# Shaping a minibinder against nucleoside 2-deoxyribosyltransferase

The target is a bacterial nucleoside 2-deoxyribosyltransferase. Its binding site lies mostly toward the C-terminus, where helices, loops and a little strand present both hydrophobic and charged residues.

Target sequence: MAIVLKPPSALPTSKTLPTIFLAGSIEMGSAIDWQAEIAQELAADDVLLLNPRRDAWDSSWAQTIDNPLFRGQVEWELDGLALADLIIIYFAPQTQSPISLLELGLFAGSGKLLVCCPAGFWRKGNVDIVCARYQIPQVASLEALIAACKRLAKD

Starting binder, 86 residues: DLDDFLDIDLDDDDLTDDEKKQVKNAVKAASNPNTPAKLIKVFFMAEEEYYRDLAKSDPKNAKKYDKIAKALKKLRKKYLALKKKQ

Co-folded model of the target and the binder:
């Protein structure tokens, strides 16, 4: 059975399950909820899903280091990316996703990224070039991301 | 590169540009020294299953898809063996 953790729920200090971070387009809640789709497809699999997408995001938060709510969110995300066995990044069409681009760069050398960047993403050219340079695998669809997640859960 | 992972009788002219790109993704992951063996297995097996499913749903191209899946399996075993020596 899959466990889904969202901020601000505490991250585990040690892993007992294969752990996947669901990075990618959120656009403060306006992008399609592809993380929920992945969680539904993996519901029967023994996996920990780290989902940075809050159920409700308060766009009035000061996005500064002095705001403990915002800082807590960012630190949760960075700690979750470090903890995960697999980081998937989905760049949804017609989104900009600047934080997902930052995370791609921070973890480009990690060996644990899997990227899906369909046509229509604002900077697909940059994503494709970075993935080629850093030997980051790309898949063509959300379905292919799900298949890889299921494979990790079985092993 | 593509020729490095095609060590069987598979004809390169039979692969579309998209098929070549997809097959290269598993090889890219395996060539990254930071990729752990578990993820090498994940990436190869996901591609192998994809092509086996295509062979079932598209009998017209089934021989091609089976060849790709077999080539990916051979490469997976080679890369996992190399990773164990680290």
């Amino acid at each position: 059975m899959a466990i889904v953790l969202k901020p601000p729920s505490a991250l585990p200090t040690s892993k007992t399950l294969p752990t996947i971070f669901l990075a990618g387009s959120i656009e403060m809640g306006s992008a399609i909820d592809w993380q929920a789709e992945i969680a539904q497809e993996l519901a029967a699999d023994d996996v920990l899903l780290l989902n940075p997408r809050r159920d409700a995001w308060d766009s009035s938060w000061a996005q500064t280091i002095d705001n403990p709510l915002f800082r807590g969110q960012v630190e949760w995300e960075l700690d979750g990316l470090a903890l995960a066995d697999l980081i998937i990044i989905y760049f949804a069409p017609q989104t900009q996703s600047p934080i997902s681009l930052l995370e791609l760069g921070l973890f480009a050398g990690s060996g644990k990224l899997l990227v899906c960047c369909p046509a229509g993403f604002w900077r697909k050219g940059n994503v494709d070039i970075v993935c080629a340079r850093y030997q980051i695998p790309q898949v063509a669809s959300l379905e292919a991301l799900i298949a890889a997640c299921k494979r990790l859960a079985k092993d | 590169d593509l020729d490095d992972f095609l060590d069987i009788d598979l004809d390169d002219d039979d692969l579309t540009d998209d098929e070549k790109k997809q097959v290269k993704n598993a090889v890219k992951a395996a060539s990254n020294p930071n990729t752990p063996a578990k993820l090498i297995k994940v990436f190869f097996m996901a591609e192998e299953e994809y092509y086996r499913d295509l062979a079932k749903s598209d009998p017209k191209n089934a021989k091609k898809y089976d060849k790709i899946a077999k080539a990916l399996k051979k490469l997976r075993k080679k890369y996992l063996a190399l990773k164990k020596k680290q």

Every structure and outcome here is computed rather than measured, by comparing predicted interfaces. Each round applies several swaps to the working design, the best binder so far. Swaps always name binder residues.

## Round 1

Binder N34 hydrogen-bonds to the target's G109 backbone, V42 rests against target A148, R151 and L152, and E49 forms a salt bridge with that arginine. Is N34E+V42A+E49L deleterious to binding?

Prediction: Yes, severely, and no reliable pose emerges. Alanine probably leaves a hydrophobic gap, while leucine cannot pair with a positive charge.

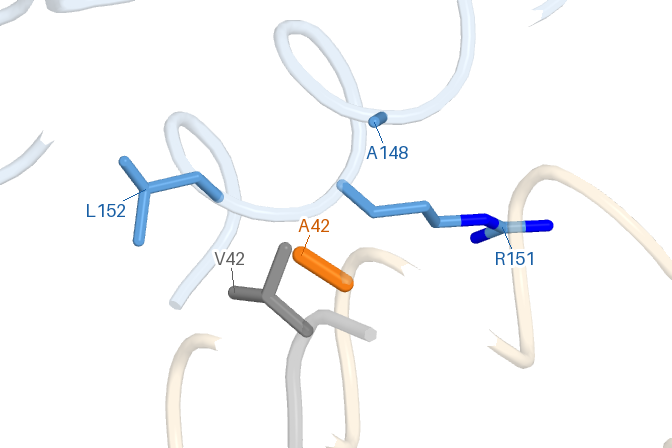
V42A beside target A148, R151 and L152, with the old side chain gray, the new one orange and the target's residues blue. These views use one predicted model apiece and draw its polar contacts as dashes; a bond that most other predictions lack is treated as absent in the text.

## Round 2

Binder T35 bonds to the target's G111 backbone, and F43 lies against target L86, L114 and P137. Binder K41 and E49 pair with target D155 and R151, respectively. Does T35H+K41Y+F43Y+E49F make a better or a worse binder?

Prediction: A much worse one, with no dependable placement. Losing two salt bridges while pushing a hydroxyl into a greasy patch may explain it.

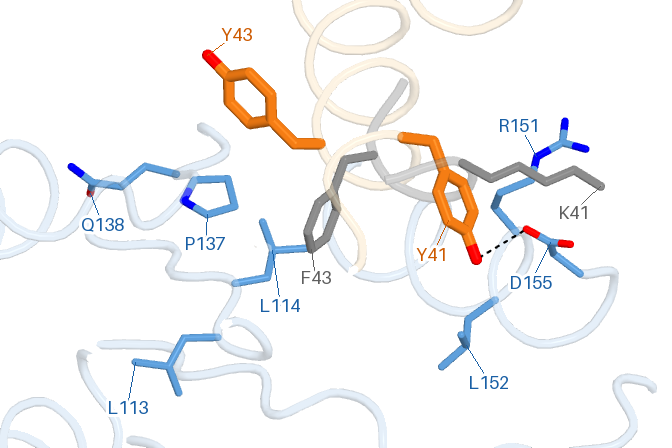
F43Y and K41Y near target L114, P137 and D155.

## Round 3

Binder K38 touches target L152 and D155, F43 covers the hydrophobic patch, and A46 meets target A148. Could K38N+F43S+A46I cost the binder some grip?

Prediction: Yes, the grip loosens sharply and the pose becomes uncertain. Serine likely leaves the patch uncovered, and isoleucine may crowd a space suited to alanine.

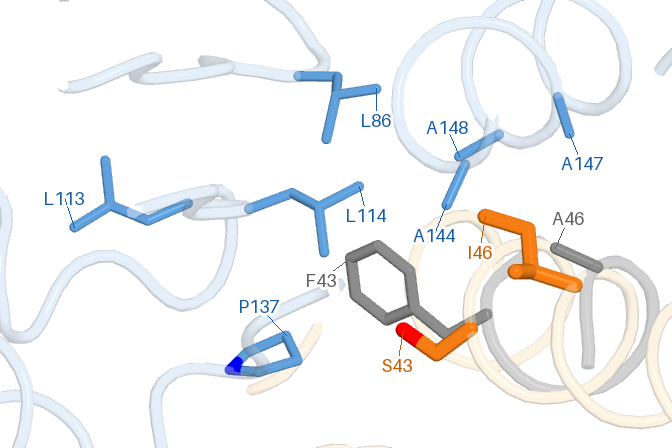
A46I and F43S, overlaid on the earlier pose, near target L114, P137 and A148.

## Round 4

Binder N25 bonds to the target's Q138 backbone, K28 leans on target Q135, P36 grazes target G111, and M45 lies along target R151. If the binder carried N25F+K28Y+P36A+M45Q, would binding strengthen?

Prediction: No, it would weaken. Phenylalanine cannot make asparagine's side-chain hydrogen bond, but without a trustworthy pose the cause stays open.

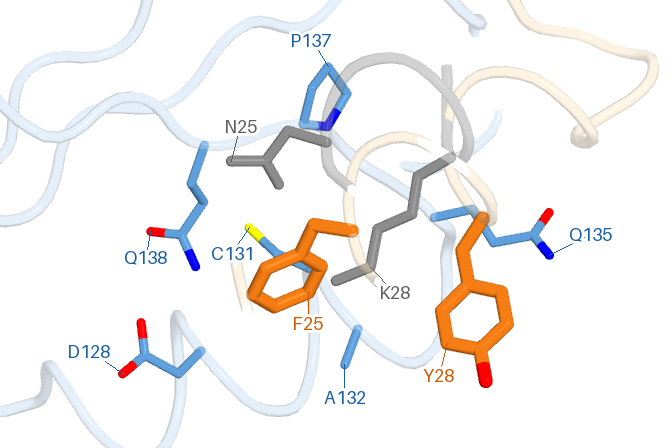
N25F and K28Y near target A132, Q135 and Q138.

## Round 5

Binder S31 only brushes target Q135, while T35 bonds to the target's G111 backbone. Binder K38 meets target L152 and D155, and M45 meets target R151. Would S31T+T35L+K38Q+M45E be a stronger or a weaker candidate?

Prediction: Much stronger, it seems, and all four swaps enter the working design. T31 hydrogen-bonds to target Q135, and L35 nestles against target G111 and P137. Q38 still touches target L152 and bonds to D155, while E45 keeps the packing against target R151 and adds a salt bridge.

Elsewhere, binder F43 trades target L86 for V139, and binder N25 releases target Q138. Added hydrophobic cover and better polar pairing plausibly drive the gain, though no single swap can claim it.

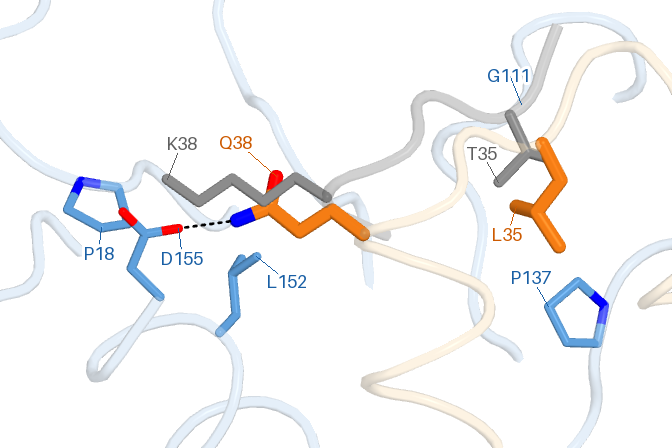
K38Q and T35L near target G111, P137, L152 and D155.

## Round 6

Binder N25 now skims target A132, T31 bonds to target Q135, and E49 pairs with target R151. What would you expect from N25Q+T31K+E49D?

Prediction: Expect much weaker binding, with no settled pose. Lysine may forfeit threonine's short-range hydrogen bond, although the three effects cannot be separated.

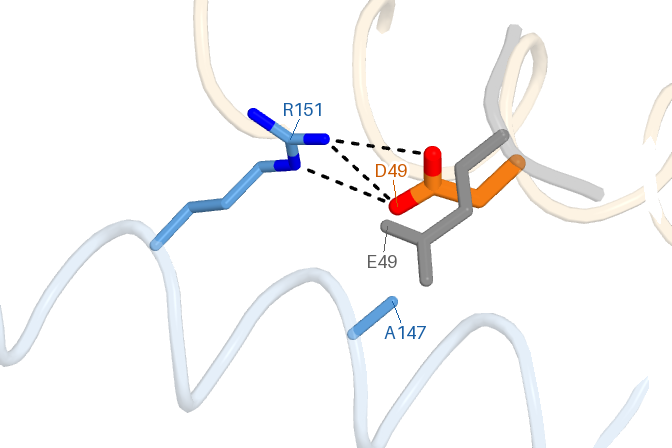
E49D beside target A147 and R151.

## Round 7

Binder L35 covers target G111 and P137, A46 fits against target A147 and A148, E47 touches target V139, and E49 pairs with target R151. Is L35F+A46R+E47D+E49W harmful to binding?

Prediction: Yes, very harmful, and the binder finds no convincing position. Arginine is probably too large where the helices approach closely, and tryptophan removes a charge pair.

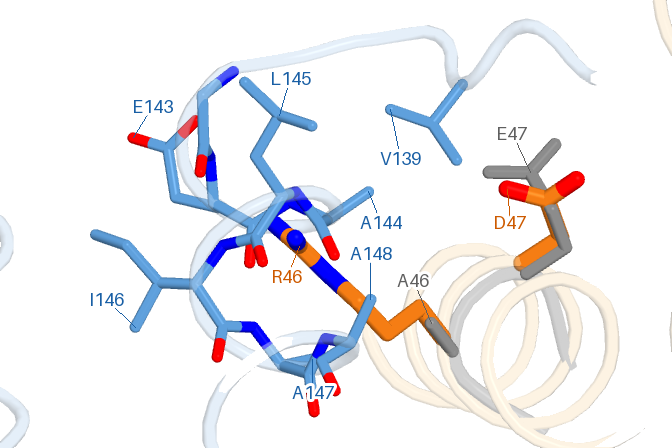
A46R and E47D, overlaid on the earlier pose, near target V139, A144, A147 and A148.

## Round 8

Binder K28 bonds through its backbone to target Q135, and Q38 contacts target L152 and D155. Binder L39 sits against target L86 and K112, and E47 against target V139. Does K28Y+Q38Y+L39R+E47R leave the binder better or worse?

Prediction: Far worse, with no credible pose. One possible cause is that R39 brings positive charge beside a target lysine and leucine, suiting neither.

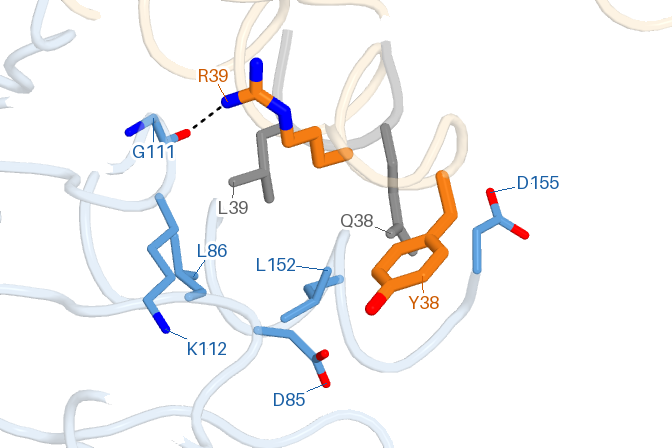
L39R and Q38Y near target L86, K112, L152 and D155.

## Round 9

Binder K28 has its backbone bond to target Q135, L35 covers target G111 and P137, and Y50 rests on target A140 and A144. Could K28R+L35R+Y50L loosen the binder's hold?

Prediction: Yes, greatly. R35 bonds to the backbones of target G111 and Q135 but leaves P137, while R28 and L50 scarcely reach the target. Binder A29 also loses target P137, and T31 loses its bond to target Q135. The new hydrogen bonds apparently cannot repay the lost packing.

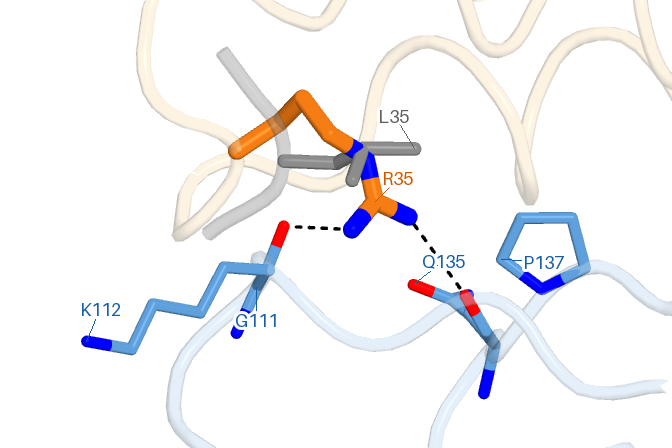
L35R near target G111, K112, Q135 and P137.

## Round 10

Binder V42 contacts target A148, R151 and L152, and F43 contacts target P137 and V139. Target R151 pairs with binder E49 and lies near the similarly charged binder R52. With V42L+F43L+E49A+R52W, would binding get stronger?

Prediction: No, it would weaken drastically, leaving the pose unresolved. Any relief from charge repulsion seems outweighed by reshaping two central side chains and deleting a salt bridge.

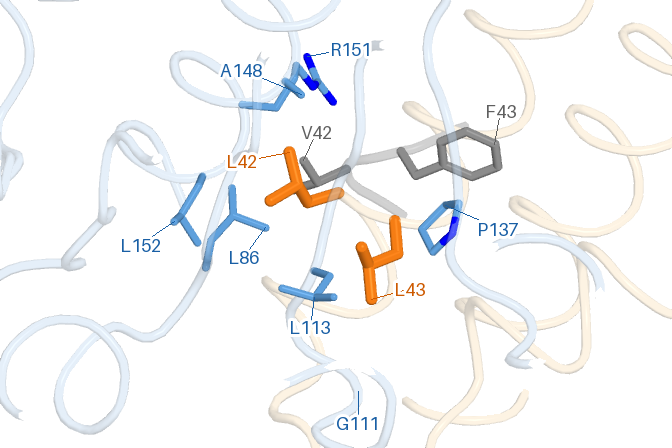
V42L and F43L near target P137, A148, R151 and L152.

## Round 11

Binder P36 grazes target G111, F43 covers target P137 and V139, and both E45 and E49 pair with target R151. Is P36H+F43L+E45Y+E49D a stronger or a weaker candidate?

Prediction: Weaker, it seems. In a shifted pose, H36 bonds to the backbones of target S110 and G111, and D49 retains its salt bridge. However, L43 loses target V139, and Y45 lies against target R151 without pairing charges. Those losses may outweigh the gains in the loop.

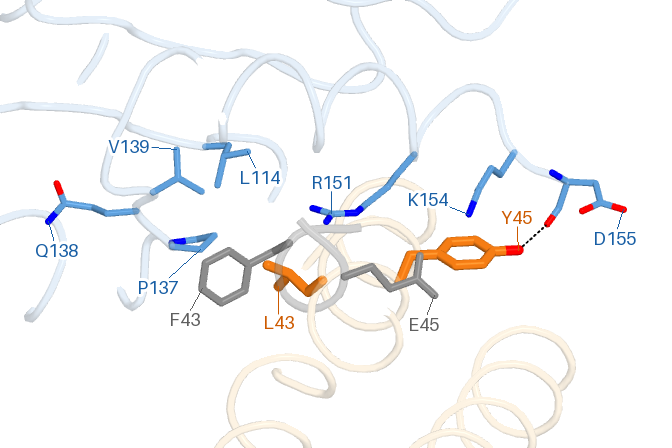
E45Y and F43L near target P137, V139, R151 and K154.

## Round 12

Binder F43 sits over target P137 and V139, E45 pairs with target R151, and Y50 covers target A140 and A144. What should happen with F43M+E45W+Y50Q?

Prediction: Expect weaker binding, likely in a different pose. M43 meets target K112, L113 and P137, W45 spreads along the target helix from A144 to R151, and Q50 bonds to the target's Q138 backbone. The original rings and salt bridge may help set the binder's orientation.

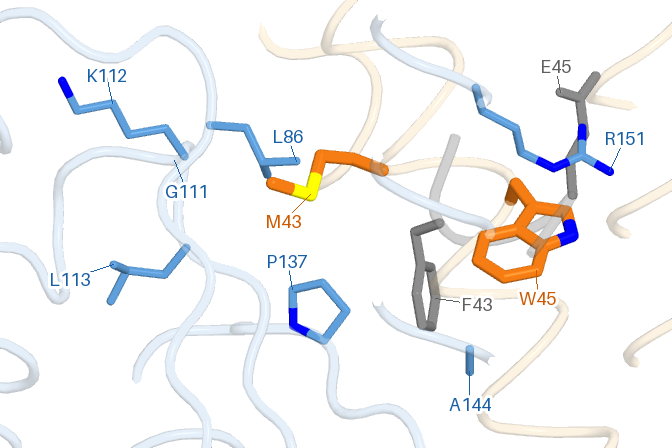
F43M and E45W near target K112, P137, A144 and R151.

## Round 13

Binder P33 brushes target Q135, L35 covers target G111 and P137, L39 meets target L86 and K112, and E45 pairs with target R151. Is P33A+L35H+L39F+E45K deleterious?

Prediction: Yes, strongly, and no clear arrangement emerges. Lysine at binder position 45 likely turns attraction into repulsion, and rings may fit poorly where the leucines sit.

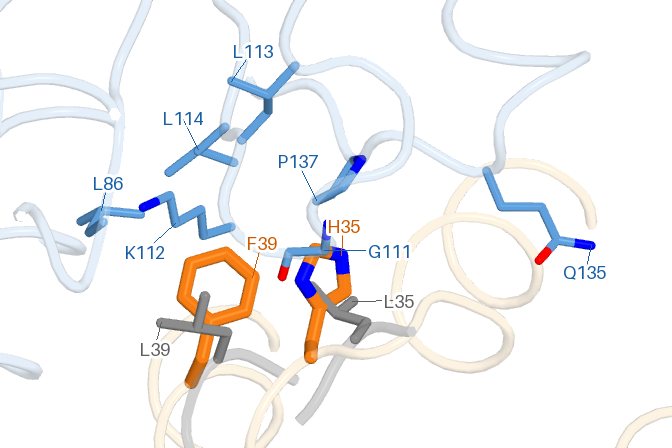
L39F and L35H near target L86, G111, K112 and P137.

## Round 14

Binder L39 lies against target L86 and K112, E45 against target R151, and E47 against target V139. Would you judge L39D+E45D+E47D a better or a worse binder?

Prediction: A much worse binder, without a reliable pose. Aspartate probably cannot replace leucine's hydrophobic contact, even near a lysine, and the shortened acids offer less packing surface.

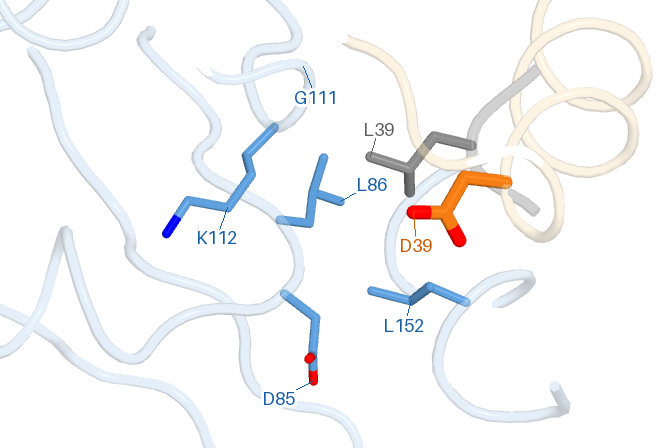
L39D, overlaid on the earlier pose, near target D85, L86 and K112.

## Round 15

Binder D18 has no lasting target contact, K28 bonds through its backbone to target Q135, and V42 sits among target A148, R151 and L152. Could D18E+K28Y+V42I cost the binder some grip?

Prediction: No, the grip tightens, and these swaps join the working design. The longer E18 reaches a salt bridge with target K124, despite the target's acidic D128 nearby. Y28 keeps the backbone bond and lays its ring against target A132 and Q135. I42 keeps valine's partners, perhaps filling the space more fully.

Binder K21 also gains packing against target D128, while Q38 leaves target L152. The credit cannot be divided, and K28Y's presence in rounds 4 and 8 shows why a swap should not be judged by its group alone.

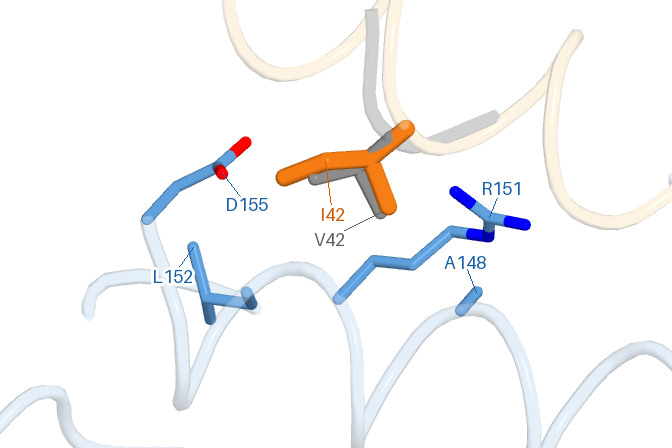
V42I beside target A148, R151, L152 and D155.

## Round 16

Binder E18 pairs with target K124, Y28 covers target A132 and Q135, and F43 covers target L114, P137 and V139. Binder E47 touches target V139 and bonds to the target's A140 backbone. Would E18K+Y28I+F43R+E47D strengthen binding?

Prediction: No, it would weaken greatly. The pose shifts, K18 and I28 lose steady contact, and D47 only skims target P137. R43 still touches that proline and bonds to the backbones of target G111 and Q135, but abandons L114 and V139. Charge reversal and lost hydrophobic packing probably both contribute.

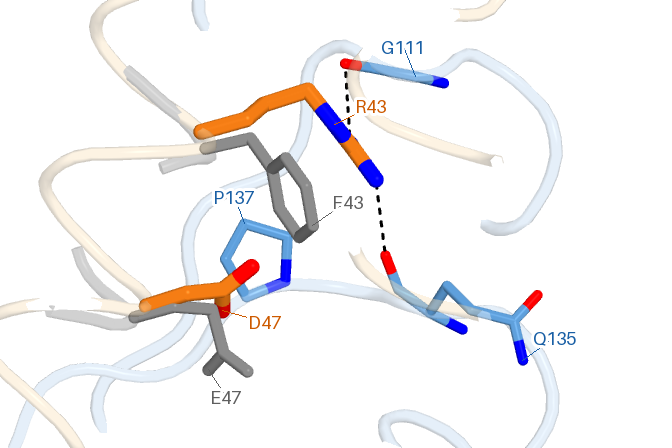
F43R and E47D near target G111, Q135 and P137, with the old binder overlaid on the new pose.

## What the target wants

The best design comes from round 15. It carries D18E+K28Y+S31T+T35L+K38Q+V42I+M45E and is predicted to bind far better than the start, with a confidently modelled interface.

Final sequence: DLDDFLDIDLDDDDLTDEEKKQVKNAVYAATNPNLPAQLIKIFFEAEEEYYRDLAKSDPKNAKKYDKIAKALKKLRKKYLALKKKQ

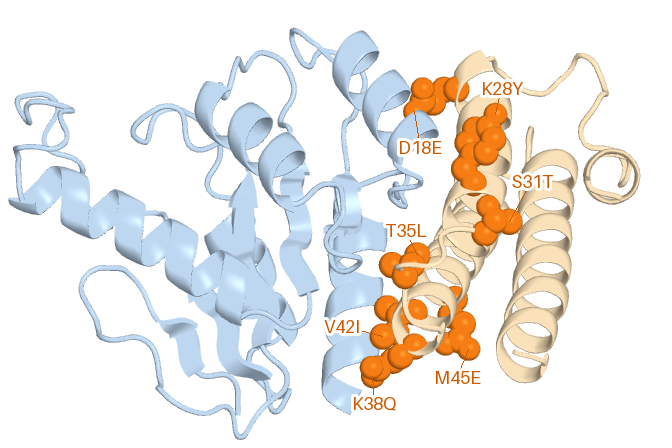
The final complex, with the target pale blue, the binder pale orange and side chains that differ from the start as orange spheres.

Because swaps always come in groups, each positional preference is an inference. The predictions favor a hydrophobic center on the binder: leucines at 35 and 39, isoleucine or valine at 42, and phenylalanine at 43. Together these cover target L86, L114, P137, V139, A148 and L152. Small binder A46 suits the close approach to the target's last helix, while binder Y28 and Y50 supply broad rings at the edges.

Around that center, the predictions favor matched polar groups. Binder E45 and E49 pair with target R151, and binder E18 and K21 with target K124 and D128. Binder T31 hydrogen-bonds to target Q135, while binder N25, N32, N34 and E47 bond to the target's backbone.

They argue against replacing binder F43, enlarging A46, putting charge at 35 or 39, or removing the acids facing target R151. Above all, they favor keeping hydrophobic packing over trading it for extra hydrogen bonds.